# Substitutions in a minibinder against the molybdopterin synthase sulfur carrier subunit

The target is the molybdopterin synthase sulfur carrier subunit from Actinomycetes.

Target sequence: MVEIHYFAAARAAAGVSHEQIAAPATLGELLDTVAAEHSGTTEAGMNLGEVLDRCTFLVDGKNAERAATLTGATRVDVLPPFAGG

Starting binder, the first parent: DVNETYSKGGFSLTIKGGKGLATLTFKVGKTIFIIKIYVEDPKSILKDAEDFFNLMVEAYEDGMSMDTIKVVVRIFMKQLAEKHNVRVEVSHN

This is the structural model for those sequences.
Amino acid sequence: MVEIHYFAAARAAAGVSHEQIAAPATLGELLDTVAAEHSGTTEAGMNLGEVLDRCTFLVDGKNAERAATLTGATRVDVLPPFAGG
Amino acid sequence: DVNETYSKGGFSLTIKGGKGLATLTFKVGKTIFIIKIYVEDPKSILKDAEDFFNLMVEAYEDGMSMDTIKVVVRIFMKQLAEKHNVRVEVSHN
């Protein structure tokens, strides 16, 4: 199990601040799973999948890309872009 | 000219500048990050700085460790460097 934490626009789209999910092999698989599981939108009408495409991710406090393995991972943080960065 | 400070608990962000240069100073516990941004109007980054400070507070209240928050500050500085000409300094106690 891994705990995924959402911030700012990602929290709005997910509808929760965090949740536990069965850890798949990669970060990308985790993100696809949670995008499919949530139907909320931001004020601008973006769903979670659209928000995640613009986010930066931390796996156990380290910057990670979608290809990163989740072996032994406990926490994922979802950080929306800062000023369109 | 710009001179704004945002503070909460052990975090602060100061933005200062005039035409041609904005200086952001992040204090995260004992660590100080300074980024100098060469931008014609420092007000153009004020909203971004405020939004980032608010995210840092949200992350801290969510239980993110101070070491991880420092990683988040470095990510923000990298994103600013992708948009602007910048100089970066980091110091610790």

All structures and effects on binding are a prediction model's presumably reasonable guesses, not measurements.

## D62P

Binder D62, in helix 1, hydrogen-bonds to target H5, touches F7 and forms salt bridges with R11 and R75. Proline here is predicted to diminish binding sharply, so the parent stays. The mutant cannot be placed reliably on the target. Proline lacks both a polar side chain and a backbone NH, and probably disturbs the helix.

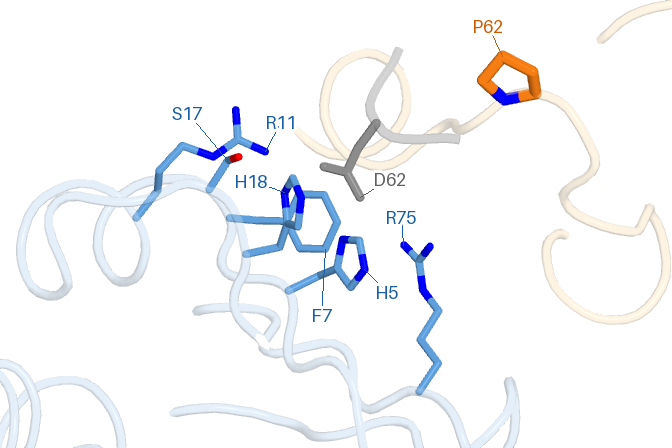
D62P laid onto the parent's pose, with the old side chain gray, the new one orange and target residues, including H5, F7, R11 and R75, blue. Only one of the repeated predictions is pictured each time, with dashes for its possible hydrogen bonds; the text counts only contacts that most of the models share.

## E58K/F76L

Binder E58, in helix 1, pairs with target R11, touches F7 and hydrogen-bonds to the A8 backbone. Binder F76, in helix 2, meets target F82. The pair is expected to hurt and is dropped. L76 still reaches F82, but K58 puts a positive charge beside R11, a plausible source of repulsion.

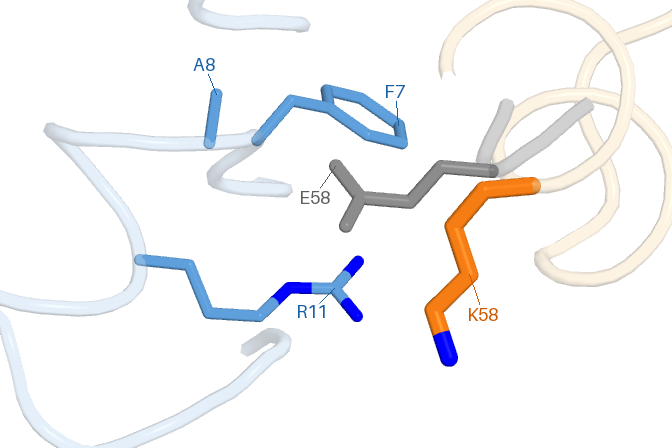
E58K beside target F7, A8 and R11.

## T23I/D51E

Neither binder T23, in strand 3, nor D51, in helix 1, touches the target consistently. This mutant is predicted to boost binding and becomes the parent. I23 makes no lasting contact, while E51 reaches target F82, presumably through its extra methylene. Binder F76 also picks up target L79, and binder L80 meets F82.

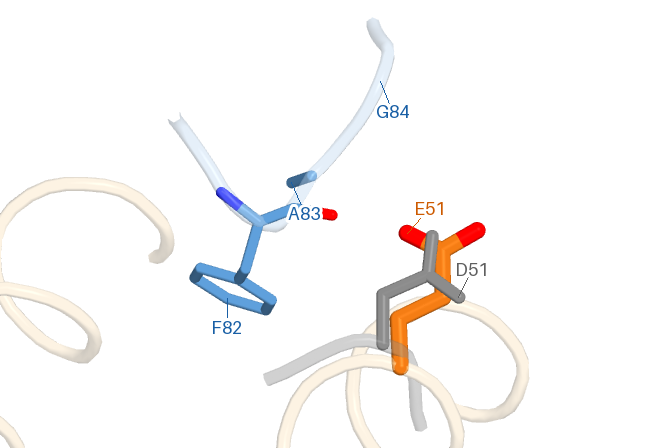
D51E near target F82, A83 and G84.

## T68Y

Binder T68, in helix 2, rests against target G61. Tyrosine is expected to hurt and is not kept. It adds a hydrogen bond to the target's D60 backbone, but binder I75 loses target T56. The bulky ring may shift the helix.

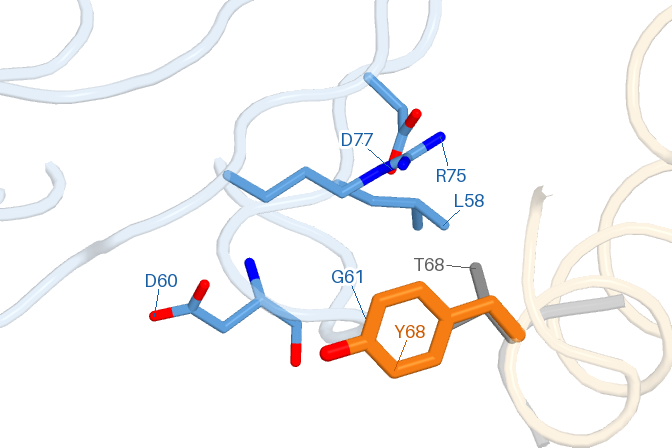
T68Y near target L58, D60 and G61.

## E51D

This reversal shortens binder E51, which touches target F82, while leaving I23 in place. It is predicted to diminish binding, so E51 stays. Aspartate loses the F82 contact despite having the same charge, which suggests that reach matters here.

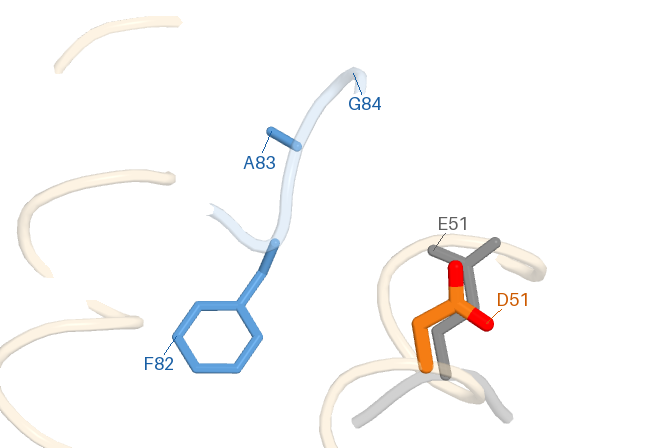
E51D beside target F82, A83 and G84.

## A59M/V72K

Binder A59, in helix 1, grazes target F7, and binder V72, in helix 2, sits against target L79. Together the substitutions are expected to hurt badly, and both are discarded. M59 contacts target F7 and L79, while K72 lies against L58 and L79 and hydrogen-bonds to N63. Burying a charge among leucines may be costly, though methionine could also crowd the interface.

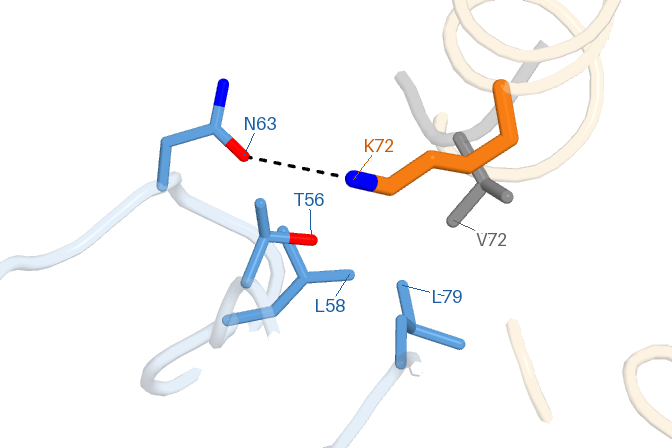
V72K among target T56, L58, N63 and L79.

## F76L/N85G

Binder F76 touches target L79 and F82, whereas the binder's loop residue N85 has no regular partner. The parent stays, as this mutant is predicted to diminish binding. L76 keeps only F82, and binder E58 loses its salt bridge to target R11. New hydrogen bonds to the target's G84 backbone apparently fail to compensate, and glycine may loosen the loop.

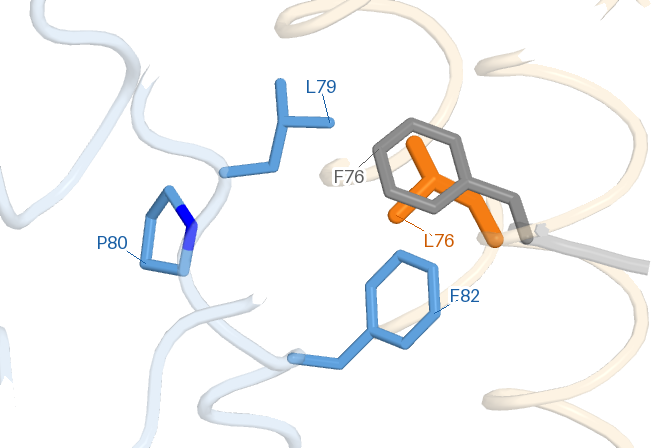
F76L near target L79, P80 and F82.

## D48S/F76L

Binder D48, in helix 1, touches target A83, and binder F76 spans target L79 and F82. This combination is expected to hurt and is set aside. S48 meets F82 and hydrogen-bonds to the A83 backbone, while L76 gives up L79. With several gains elsewhere, the contacts do not clearly explain the result.

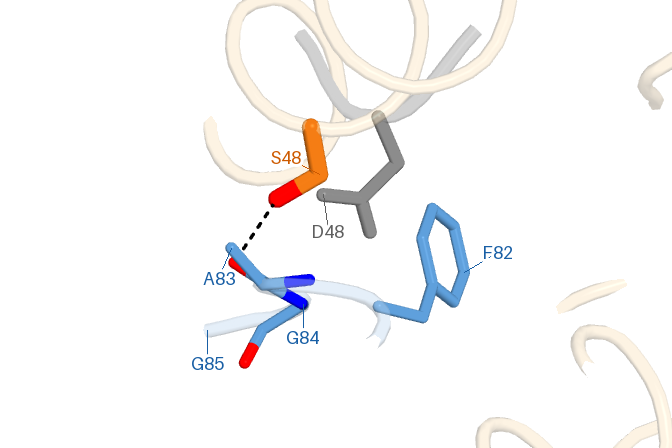
D48S alongside target F82 through G85.

## F11V

Binder F11 lies in strand 2, without a stable target contact. Valine is predicted to boost binding and joins the parent. V11 does not engage the target either, but binder L55 gains target F7, while binder E58 and D62 lose their salt bridges to target R11. The benefit is presumably indirect, perhaps through repacking of the binder.

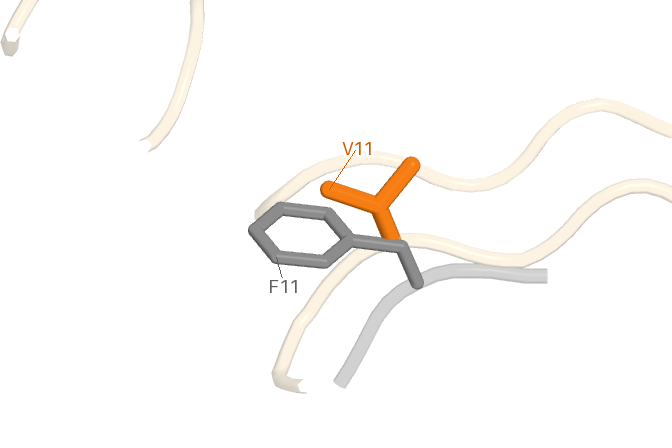
F11V, with no target residue close enough to be drawn.

## L55V/A59W

In helix 1, binder L55 leans on target F7, which A59 only brushes. A large loss of binding is predicted for this pair, so it is rejected. W59 contacts target F7 and L79, but V55 falls out of contact, and hydrogen bonds to target H5 and A8 disappear. Tryptophan may wedge the helix out of position.

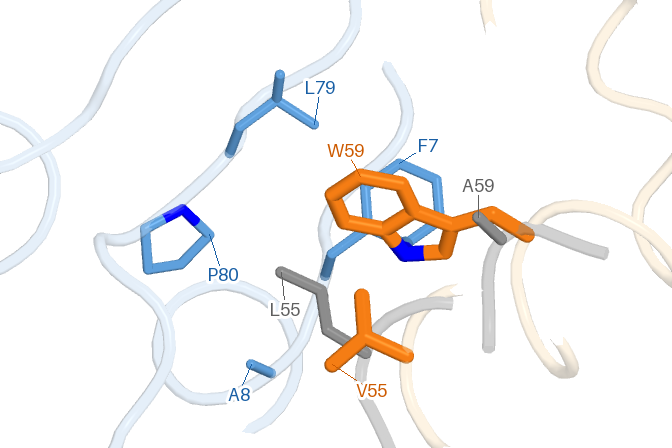
L55V/A59W facing target F7, A8, L79 and P80.

## K47I/K83W

Binder K47, in helix 1, skims target G85, and binder K83, in helix 2, touches target A83. Predicted binding is essentially unchanged, and the parent is retained. I47 has no consistent partner, and W83 lies against target G84. The glycine-ended tail probably offers large hydrophobic groups little to grip.

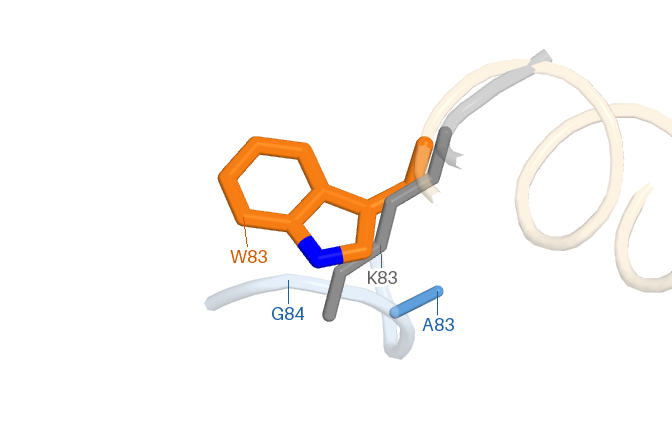
K83W beside target A83 and G84.

## K47Q/E58V

Binder K47 makes glancing contact with target G85, while binder E58 hydrogen-bonds to the target's A8 backbone. The mutant is expected neither to help nor to hurt, and is not adopted. Q47 finds no partner, V58 touches target F7, and binder D62 regains its salt bridge to target R11. These gains may offset the lost hydrogen bond.

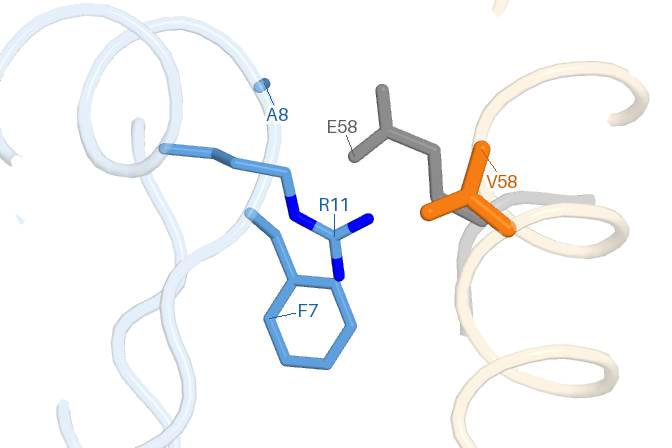
E58V near target F7, A8 and R11.

## E51I/M64Q

Binder E51 touches target F82, and M64, in the loop between the binder's helices, lies against target F7 and D77. These substitutions are predicted to diminish binding greatly and are dropped. I51 keeps F82, while Q64 hydrogen-bonds to D77 but leaves F7. Losing nonpolar cover on that ring is a likely cost, although neither change is tested alone.

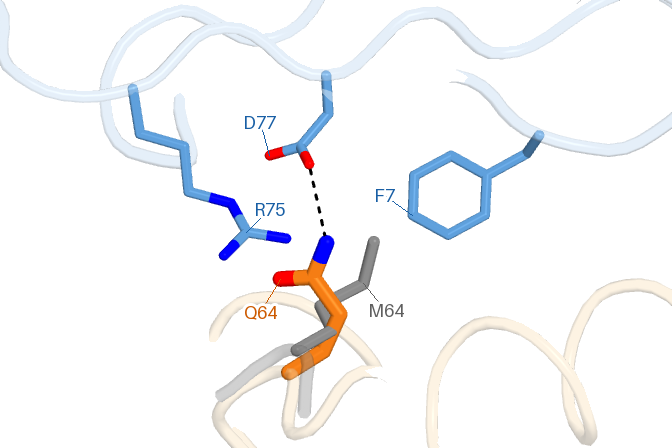
M64Q near target F7, R75 and D77.

## L55Y/A59E

Binder L55 contacts target F7, with A59 at the ring's fringe. Enlarging both is expected to hurt, so the parent stands. Y55 reaches target A8 and P80 through F82, and E59 pairs with target R11. Both add hydrogen bonds to the target backbone, but those from binder E58 and D62 to target A8 and H5 vanish. The new contacts may displace better ones.

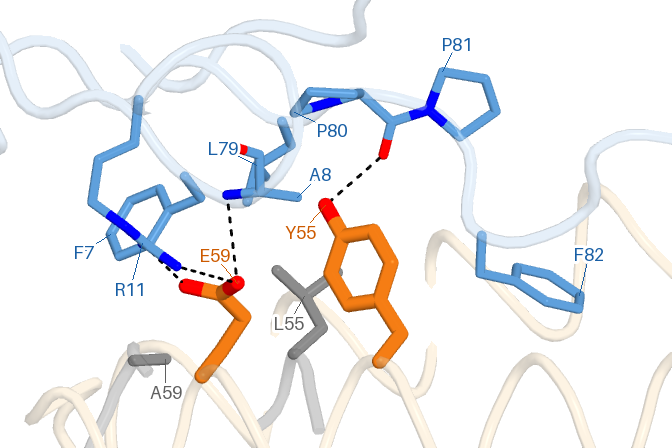
L55Y/A59E with target F7, A8, R11 and L79 through F82.

## Q79F/L80F

In helix 2, binder Q79 lightly touches target T56, P81 and F82, and binder L80 rests on F82. Two phenylalanines are predicted to diminish binding, and neither is kept. Both contact F82, while binder K83 loses target A83. The extra rings may overfill an already well-covered site.

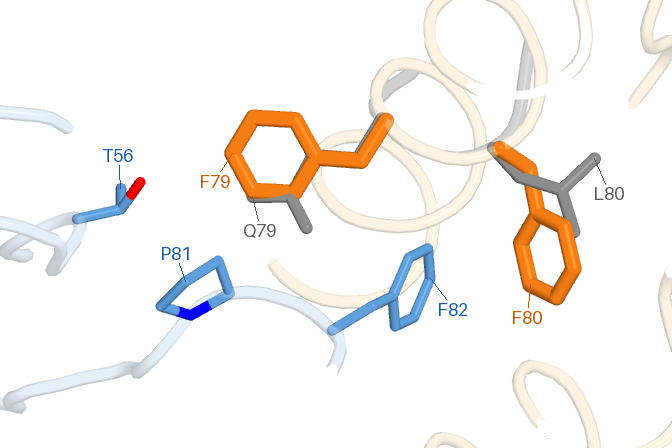
Q79F/L80F near target T56, P81 and F82.

## D48V

Binder D48 now lies against target F82. Valine leaves predicted binding about level, so aspartate stays. V48 touches target F82 and A83, while binder L55 loses target F7. A charge at position 48 seems unnecessary.

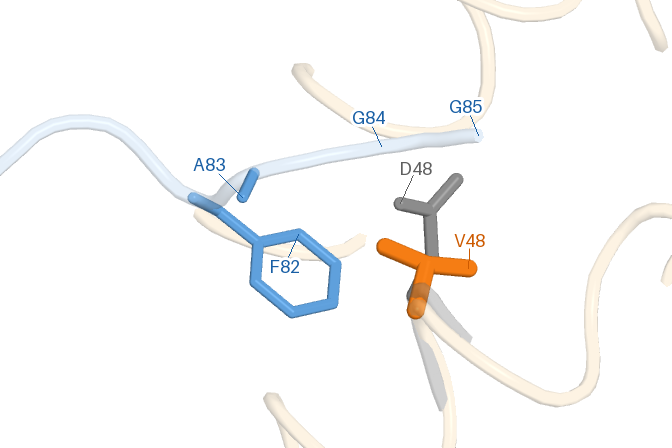
D48V alongside target F82 through G85.

## F76L/Q79N

Binder F76 contacts target L79 and F82, while binder Q79 just reaches target T56, P81 and F82. Shrinking both is expected to help, and this mutant becomes the parent. L76 and N79 each touch F82, binder E51 gains a hydrogen bond to the target's A83 backbone, and binder V71 meets target L58. Smaller side chains may seat F82 better. Since the earlier F76L mutants fare worse than their parents, N79 or the pairing may be responsible, though the background also differs.

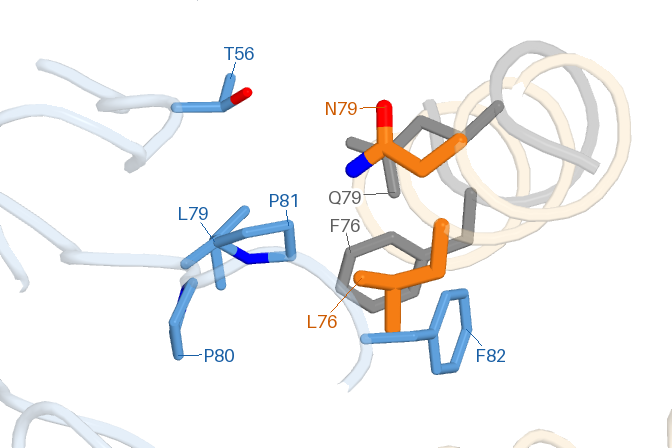
F76L/Q79N with target T56 and L79 through F82.

## E51S/D62S

Binder E51 engages target F82 and the A83 backbone. Binder D62 contacts target H5, F7 and R75, but sits near the like charge of D77. Two serines are predicted to make little difference to binding, so the parent remains. S51 keeps F82, and S62 touches F7 and hydrogen-bonds to R75. Relief from repulsion may balance the lost polar contacts.

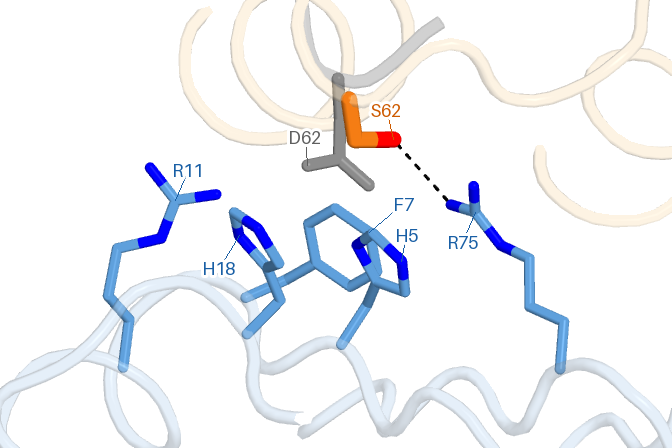
D62S near target H5, F7, R11 and R75.

## F11V/T23I/D51E/F76L/Q79N

The best design overall carries these five substitutions. Together they are predicted to boost binding greatly over the start, with a confidently modelled interface.

Final binder: DVNETYSKGGVSLTIKGGKGLAILTFKVGKTIFIIKIYVEDPKSILKDAEEFFNLMVEAYEDGMSMDTIKVVVRILMKNLAEKHNVRVEVSHN

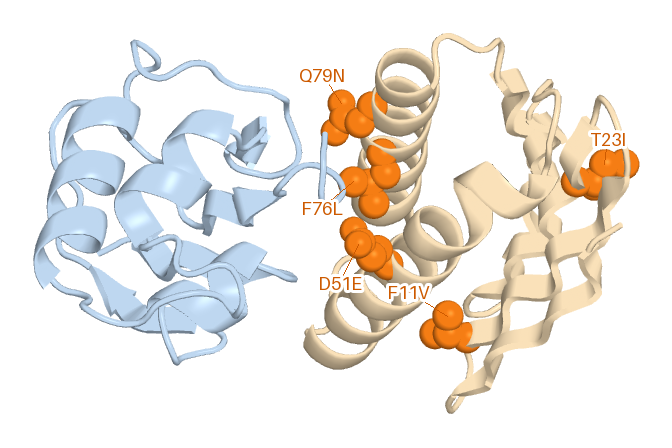
The final complex, with the target pale blue, the binder pale orange and side chains that differ from the start as orange spheres.

## What this target wants from a binder

The predictions favor surrounding target F82 with mostly medium-sized side chains: binder D48, E51, F52, L76, N79 and L80. Glutamate outperforms aspartate at 51, position 48 tolerates valine, and L76 is favored only in the mutant that also carries N79. Paired aromatic rings at 79 and 80 are disfavored.

Target F7, L58 and L79 appear to want nonpolar partners, supplied by binder L55, M64, V71, V72 and I75. Binder position 59 seems best left small, since every mutant that enlarges it fares worse, though each carries a second change. At the polar edge, binder E58 and D62 provide hydrogen bonds, but double mutants suggest that neither charge is essential. Away from the interface, valine is preferred to phenylalanine at binder position 11.

The predictions argue against proline at binder position 62 and tyrosine at 68, and, less directly, against lysine at 72 and glutamine at 64. On this surface they tend to favor a snug fit over added bulk.